Substitutions in a nanobody modelled against a bacterial response regulator

The target is a response regulator from Paraburkholderia tropica, possibly a single domain of it: MPRVLVVDDLAAARQAIVALLALEGFDVRAAASGPEAVDLVREWPPHVVVLDVTMPEHDGFAVAAVLRGLRSTAEAVIVATTGYDIDELKAKGPLENFDALFLKGEDGALLTTLIRTAIVQKGEAA

The starting binder is this nanobody, numbered sequentially along the chain: QVQLVESGGGLVQPGGSLRLSCAASGFTISTYLMGWYRQAPGKQRELVARFLLGGPASYADSVKGRFTISGDNAKNTVYLQMNSLKPEDTAVYYCNAINLLLLDAGGGFDYWGQGTQVTVSS

Backbone model:
């Protein structure tokens, strides 16, 4: 059962994503901030991190970079969630630390599909 | 190289139908978020329909129930079936492809066709 960490500072969005993924059979935990996420992954290393990059109070791109530097999450699938359009997203920060992109407003089933596909692709990269 | 080539536009009377095609090359459509956008003169480009092949589709409210996005993986082609056309549907229609699996973060991940004109006029 893949472990998924959801990082989003907006409680309603965070709770909705957690509920969706738990229903789909993932082992889900959540963090409201980058620092909280970093503390949590030390004791509970996730296979997948779903990370909101549109949060105004902290830099989701920087959080992704930090997670790539930690042994527990260096090889995790990191999915960016965004309310930006693609051109805005490209201007906001580097995408090199993410494996997949979920556009907010799309059906939640797309997020589940992206996670499952990205896990398989990362496992096949060898 | 990624290419998207739209076809099937034209002049049609109100209430009529058209089917747009978007032939893709350089990638497999089943792994991309495929979509149709449209732009009328003097207006911003707007989403019409978008889906990942095999998943649920998203539609603009103004086209729900009239337009259907679909795909043929064997032909690597995406379609937009447009029924009950109205003068307000007059626009250039663009095919769009987004690689949500960011496999080449250094390259482009969203791609556009050149567009096909749809004109709905009595």
């Amino acid at each position: 059962m893949p472990r998924v960490l959801v990082v989003d500072d907006l409680a309603a969005a965070r709770q909705a994503i957690v509920a969706l993924l738990a229903l789909e059979g993932f082992d889900v935990r959540a963090a409201a901030s980058g620092p909280e996420a970093v503390d949590l992954v030390r004791e509970w290393p996730p296979h997948v991190v779903v990370l909101d990059v549109t949060m105004p109070e902290h830099d989701g791109f920087a959080v992704a970079a930090v997670l790539r530097g930690l042994r527990s999450t260096a090889e995790a699938v990191i999915v960016a969630t965004t309310g930006y359009d693609i051109d805005e997203l490209k201007a906001k920060g580097p995408l090199e630390n993410f494996d997949a992109l979920f556009l907010k407003g799309e059906d939640g089933a797309l997020l589940t599909t992206l996670i499952r596909t990205a896990i398989v692709q990362k496992g096949e990269a060898a | 190289q990624v290419q998207l080539v739209e076809s099937g536009g034209g002049l049609v009377q109100p209430g009529g139908s058209l089917r747009l095609s978007c032939a893709a090359s350089g990638f497999t459509i089943s792994t991309y978020l495929m979509g149709w956008y449209r732009q009328a003169p003097g207006k911003q480009r707007e989403l019409v329909a978008r889906f990942l092949l095999g998943g649920p589709a998203s539609y603009a409210d103004s086209v729900k129930g009239r337009f259907t996005i679909s795909g043929d993986n064997a032909k690597n082609t995406v379609y937009l079936q447009m029924n009950s056309l109205k003068p307000e549907d007059t626009a250039v229609y663009y095919c769009n492809a987004i690689n949500l699996l960011l496999l080449d973060a250094g390259g482009g991940f969203d791609y556009w066709g050149q567009g096909t004109q749809v004109t709905v006029s009595s």

All structures and binding effects described here are predicted by computation, and none has been measured.

1. Leu52→Tyr, in the binder's CDR2, raises predicted affinity. Leucine lies against Leu110 and Thr113 on a target helix, whereas tyrosine keeps only the Leu110 contact. Elsewhere, binder Leu33 meets target Glu106, and binder Ser58 loses its hydrogen bond to that glutamate. The broad aromatic ring may cover Leu110 more effectively, although the contacts alone do not establish the cause. This mutant becomes the baseline.

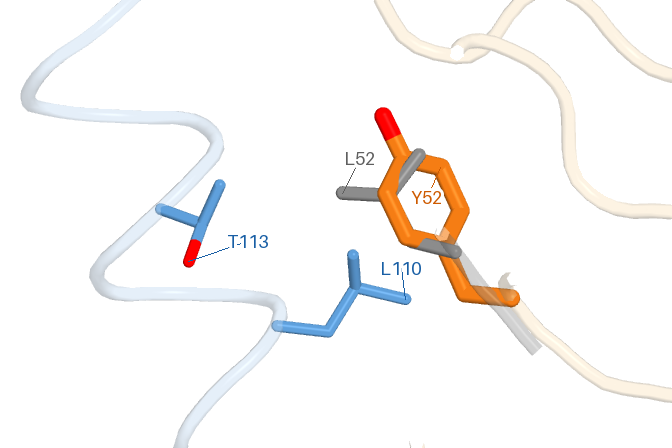
Leu52→Tyr beside target Leu110 and Thr113, with the old side chain in gray, the new one in orange and target residues in blue. Only one of the repeated predictions is pictured each time, with dashes for its possible hydrogen bonds; the text counts only contacts that most of the models share.

2. Asp104→Arg, in CDR3, leaves predicted affinity essentially unchanged. Neither side chain holds a steady contact with the target, and binder Leu102 loses its contact with target Asp99. Reversing a charge probably matters little when the residue has no settled partner. Asp104 is retained.

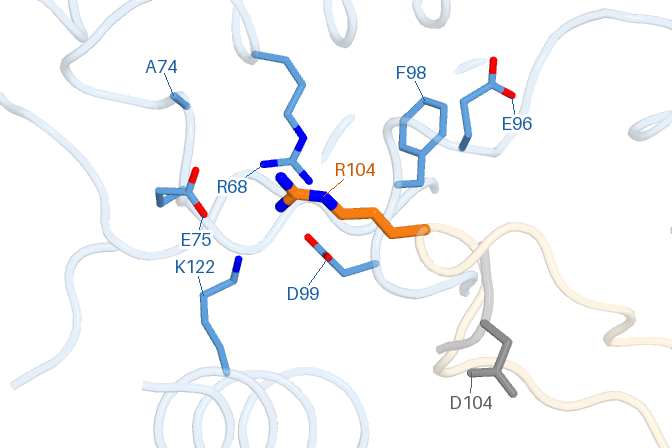
Asp104→Arg, with the old binder laid onto the new pose, near target residues including Glu96, Phe98 and Asp99.

3. Leu101→Asp, also in CDR3, is strongly disfavored by the calculation. The binder's leucine rests on Leu114 and Thr117 of the target helix. With aspartate, the calculation cannot place the binder reliably, so no new contacts can be assigned. A likely reason is the cost of pulling a carboxylate out of water and setting it against a largely nonpolar surface. The baseline keeps its leucine.

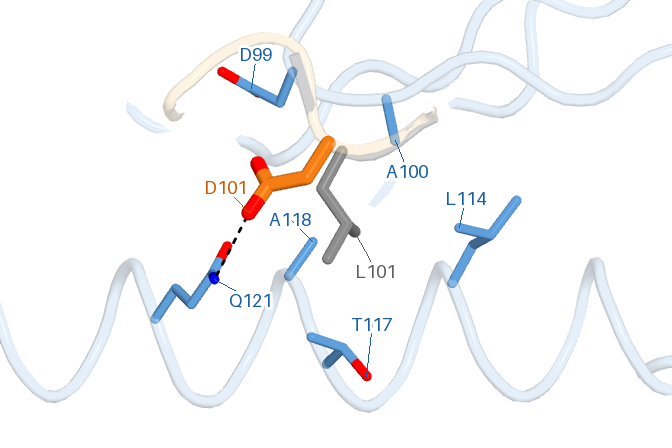
Leu101→Asp with target residues including Leu114, Thr117 and Ala118.

4. With Leu101→Ile, predicted affinity holds level. Isoleucine touches the same target residues, Leu114 and Thr117. The two side chains share their size and hydrophobicity but branch differently, which suggests that this site cares more about nonpolar character than exact shape. The substitution is not adopted.

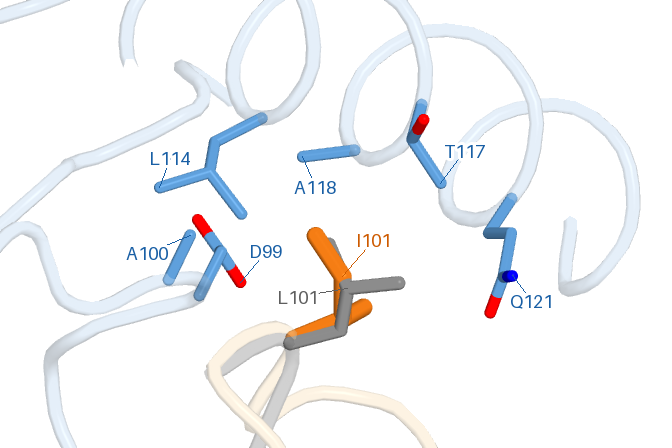
Leu101→Ile with target residues including Leu114, Thr117 and Ala118.

5. The calculation is indifferent to Leu103→Asn in CDR3. The binder's leucine contacts target Gln121, while asparagine instead lies against target Asp99 and hydrogen bonds to it. Binder Asp104 also gains a hydrogen bond, to Gln121. Polar groups must give up bonds to water to form bonds with a protein, so these additions may only offset the lost packing. Leucine stays.

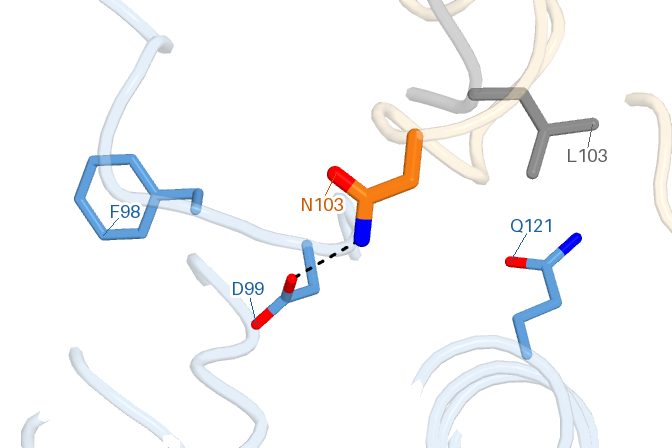
Leu103→Asn near target Phe98, Asp99 and Gln121.

6. Predicted affinity falls with Pro56→Gly in CDR2. Proline sits against target Asp107, but glycine makes no lasting contact, and the surrounding interface rearranges. Binder Arg50 loses its salt bridge to target Glu106, and binder Leu33 loses contact with the same residue. Binder Tyr52 moves from target Leu110 to Glu106, leaving binder Leu53 to meet Leu110. Proline restricts the backbone and glycine frees it, so the proline plausibly holds this loop in a useful shape. It is retained.

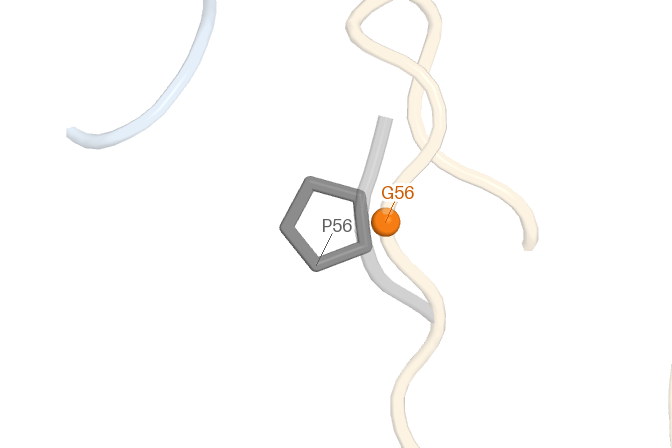
Pro56→Gly, with the old binder laid onto the new pose and no target residue close enough to be drawn.

7. Ile98→Met, in CDR3, is disfavored by the calculation. Both side chains contact target Ile86, but the mutant loses packing elsewhere: binder Leu33 with target Glu106, binder Leu100 with target Leu110, and binder Asp110 with target Ile86. Methionine is longer and more flexible than the β-branched isoleucine and may support the neighboring residues less well. Preserving hydrophobicity is not enough here, and Ile98 remains.

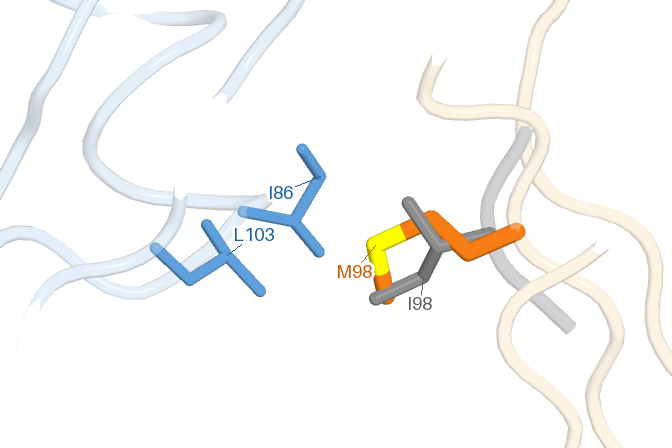
Ile98→Met beside target Ile86 and Leu103.

8. Leu33→Val, in CDR1, lowers predicted affinity. Leucine reaches Glu106 in a target loop, whereas valine only grazes Leu103 on a target strand. Being one carbon shorter and branched closer to the backbone, valine probably fills this space less well. The baseline is unchanged.

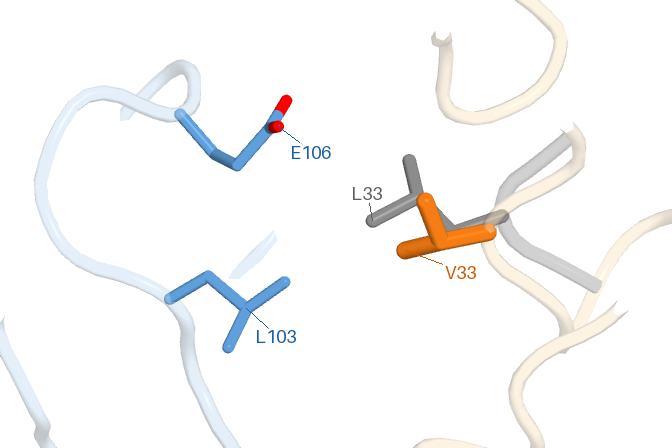
Leu33→Val near target Leu103 and Glu106.

9. Gly55→Tyr, in CDR2, is favored by the calculation. Glycine has no side chain and makes no steady contact. Tyrosine lies across target Asp107, Ala109 and Leu110 and forms a hydrogen bond with target Thr113, although binder Leu33 loses its packing against Glu106. The gain probably comes from engaging more of the helix, whose mixed surface suits a nonpolar ring tipped with a hydroxyl. Tyr55 joins Tyr52 in the baseline.

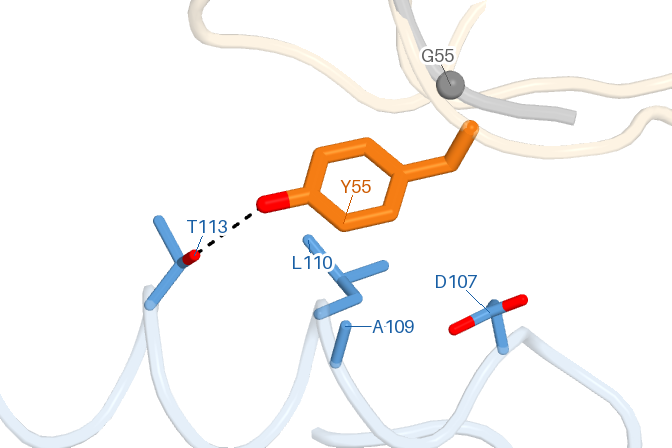
Gly55→Tyr beside target Asp107, Ala109, Leu110 and Thr113.

10. Predicted affinity rises with Leu102→Asn in CDR3. The binder's leucine contacts target Leu95, Phe98, Asp99, Ala100 and Leu101, while asparagine merely brushes Asp99. Binder Leu103, however, now settles against target Ala100 and Leu101, and binder Asp110 loses some packing against target Lys90. The contacts do not readily explain the gain. One possibility is that a polar residue at 102 lets the loop present the neighboring leucine to the target strand in a better geometry. Asn102 is carried forward.

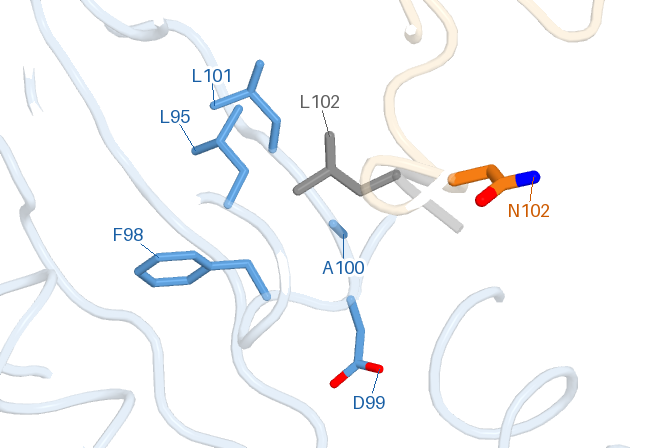
Leu102→Asn with target Leu95, Phe98, Asp99, Ala100 and Leu101.

11. The calculation favors Ser58→Leu in CDR2. In the current baseline, serine again forms a hydrogen bond with target Glu106. Leucine gives up this bond and makes only glancing contact with target Gly105 and Glu106. Such light contact does not account for the improvement, but the result suggests that the serine's bond contributes little, as is common when water competes for both partners. Leu58 enters the baseline.

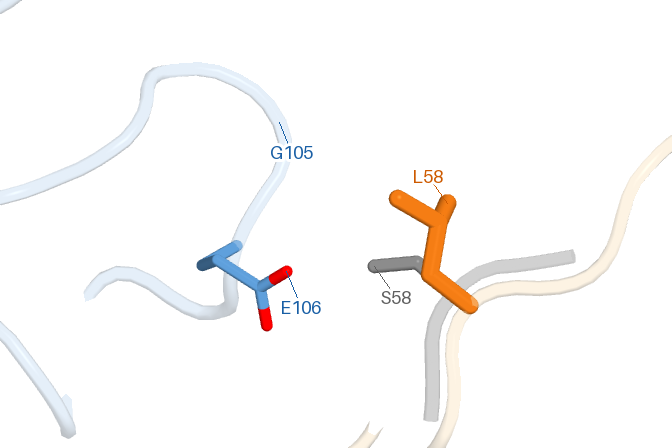
Ser58→Leu near target Gly105 and Glu106.

12. Leu101→Asn causes predicted affinity to fall. In this baseline the binder's leucine covers target Leu114, Thr117 and Ala118. Asparagine keeps the Thr117 contact and hydrogen bonds to the backbone of Leu114, but loses the packing against Leu114 and Ala118. Binder Asp104 also parts from target Glu96. Taken with the aspartate and isoleucine mutants, this points to a hydrophobic site, where a neutral amide seems less costly than a charge. Leucine is kept.

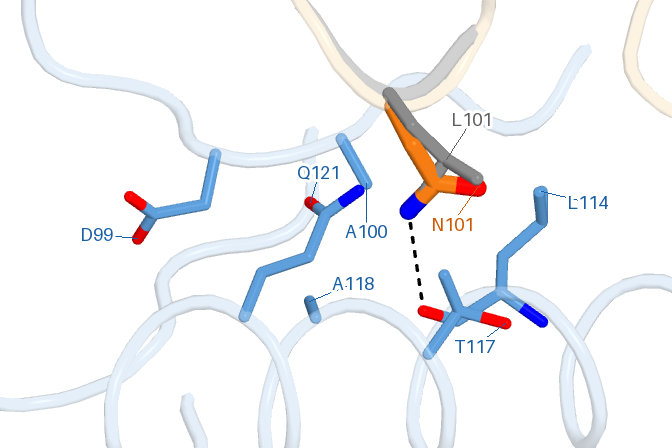
Leu101→Asn with target residues including Leu114, Thr117 and Ala118.

13. Asp110→Thr, in CDR3, is neither favored nor disfavored by the calculation. The binder's aspartate touches target Ile86 and forms a salt bridge with target Lys90, but it also lies near the like charge of target Asp87. Threonine rests against Ile86 and Lys90 and carries no charge. Removing an attraction and a repulsion together may leave the balance much as it was. Asp110 stays.

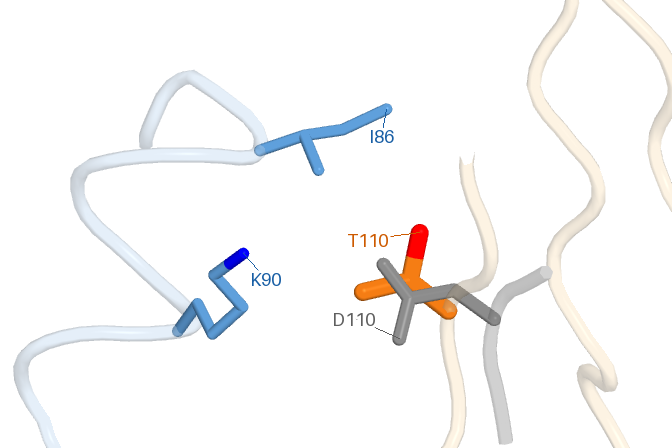
Asp110→Thr beside target Ile86 and Lys90.

14. With Leu33→Tyr, predicted affinity falls steeply. Leucine now only skims target Leu103 and Glu106, whereas tyrosine packs against both and hydrogen bonds to Glu106. These added contacts do not explain the loss, though the large ring may crowd the interface or strain its surroundings. Since the smaller valine is also disfavored, position 33 seems to need a side chain close to leucine in size and shape. Leu33 is retained.

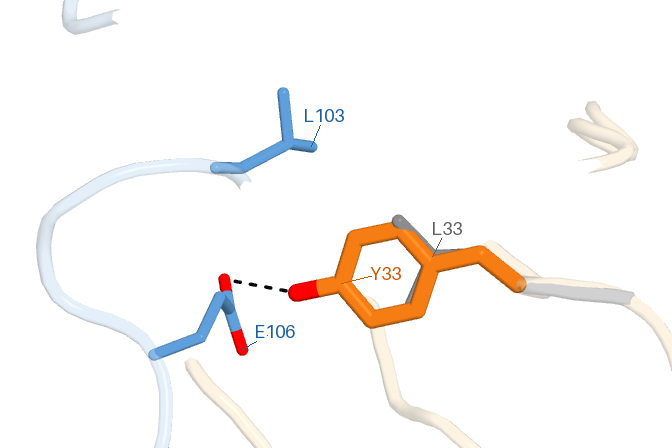
Leu33→Tyr beside target Leu103 and Glu106.

15. Phe109→Gly, in CDR3, is disfavored by the calculation. The phenyl ring lies against target Ile86, Lys90 and Leu95, and glycine keeps none of these contacts. Isoleucine, leucine and the hydrocarbon stem of lysine can together form a nonpolar bed for an aromatic ring. Leaving it uncovered probably explains the loss, perhaps along with added loop flexibility. Phe109 remains.

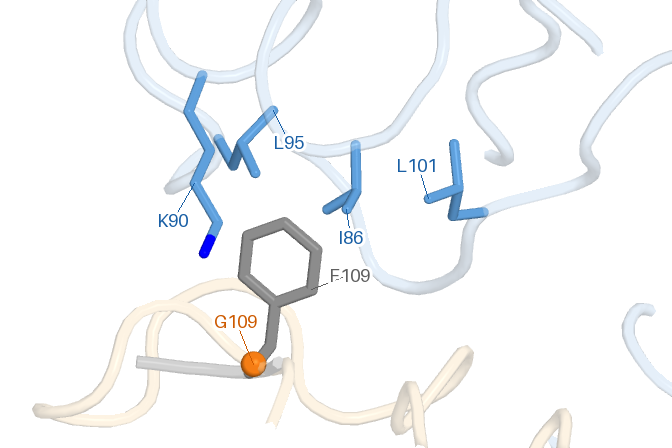
Phe109→Gly with target Ile86, Lys90, Leu95 and Leu101.

16. Leu58→Val has no appreciable effect on predicted affinity. Leucine lightly touches target Gly105 and Glu106, and valine makes firmer contact with Glu106 alone. Position 58 thus appears to accept either aliphatic side chain, with no reward for the closer contact. The baseline keeps Leu58.

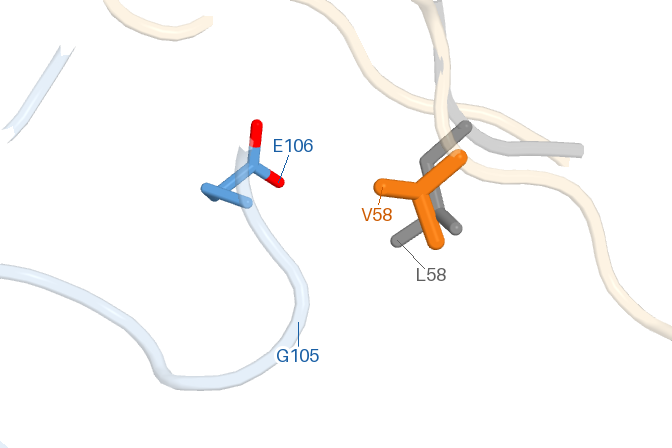
Leu58→Val near target Gly105 and Glu106.

17. Leu100→Asn, in CDR3, brings a large fall in predicted affinity. The binder's leucine packs against target Leu101 and Leu114, while its backbone hydrogen bonds to the backbone of that Leu101, on a target strand. Asparagine preserves the backbone pairing and the Leu114 contact, and adds another hydrogen bond to the same backbone. It loses the packing against target Leu101, however, and binder Asp104 loses contact with target Glu96. An extra hydrogen bond apparently cannot repay the cost of placing a polar amide among leucines. Leu100 is retained.

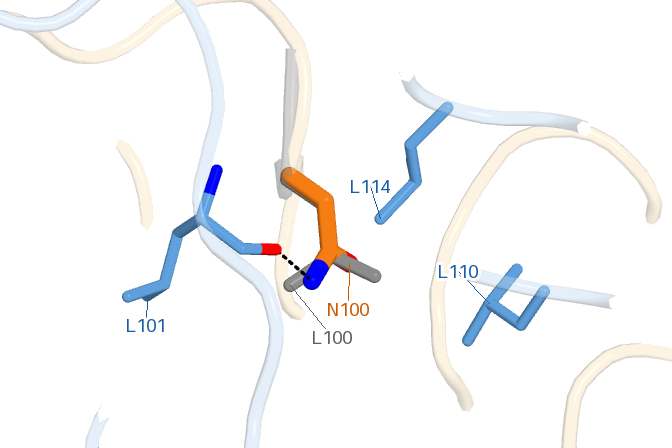
Leu100→Asn with target Leu101, Leu110 and Leu114.

The best design combines Leu52→Tyr, Gly55→Tyr, Ser58→Leu and Leu102→Asn. Its interface is modelled with confidence, and the calculation favors it over the starting nanobody by a wide margin.

Its sequence is: QVQLVESGGGLVQPGGSLRLSCAASGFTISTYLMGWYRQAPGKQRELVARFYLGYPALYADSVKGRFTISGDNAKNTVYLQMNSLKPEDTAVYYCNAINLLNLDAGGGFDYWGQGTQVTVSS

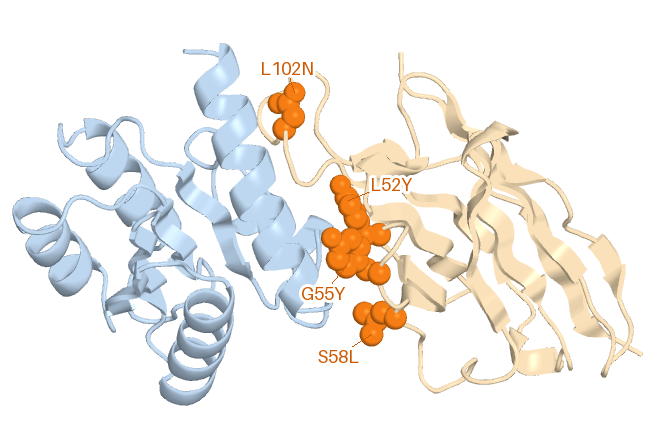
The whole final complex, with the target in pale blue, the binder in pale orange and the side chains that differ from the start as orange spheres.

Against this target, the predictions favor a hydrophobic CDR3 contact surface. Binder position 100 prefers leucine, which pairs with the backbone of target Leu101 and packs against that residue and Leu114. Binder position 101 takes leucine or isoleucine against the helix bearing target Leu114 and Thr117. Around target Ile86, the binder does better with isoleucine than methionine at 98, and with phenylalanine than glycine at 109. The preference is not uniform along the loop: asparagine is favored at 102, where the neighboring binder Leu103 then covers the target strand.

In CDR2, the predictions favor tyrosines at 52 and 55 over target Leu110, the latter also hydrogen bonding to target Thr113. They favor proline at 56, in a loop arrangement that preserves the salt bridge from binder Arg50 to target Glu106, and an aliphatic residue at 58. Binder positions 103, 104 and 110 each tolerate the one alternative tested.

The substitutions to avoid, according to the calculation, are polar or charged side chains at binder positions 100 and 101, glycine at 56 or 109, and a shorter or much bulkier replacement for Leu33 in CDR1. An added hydrogen bond does not by itself raise predicted affinity, and it accompanies a loss where it comes at the expense of hydrophobic packing at 100 or 101.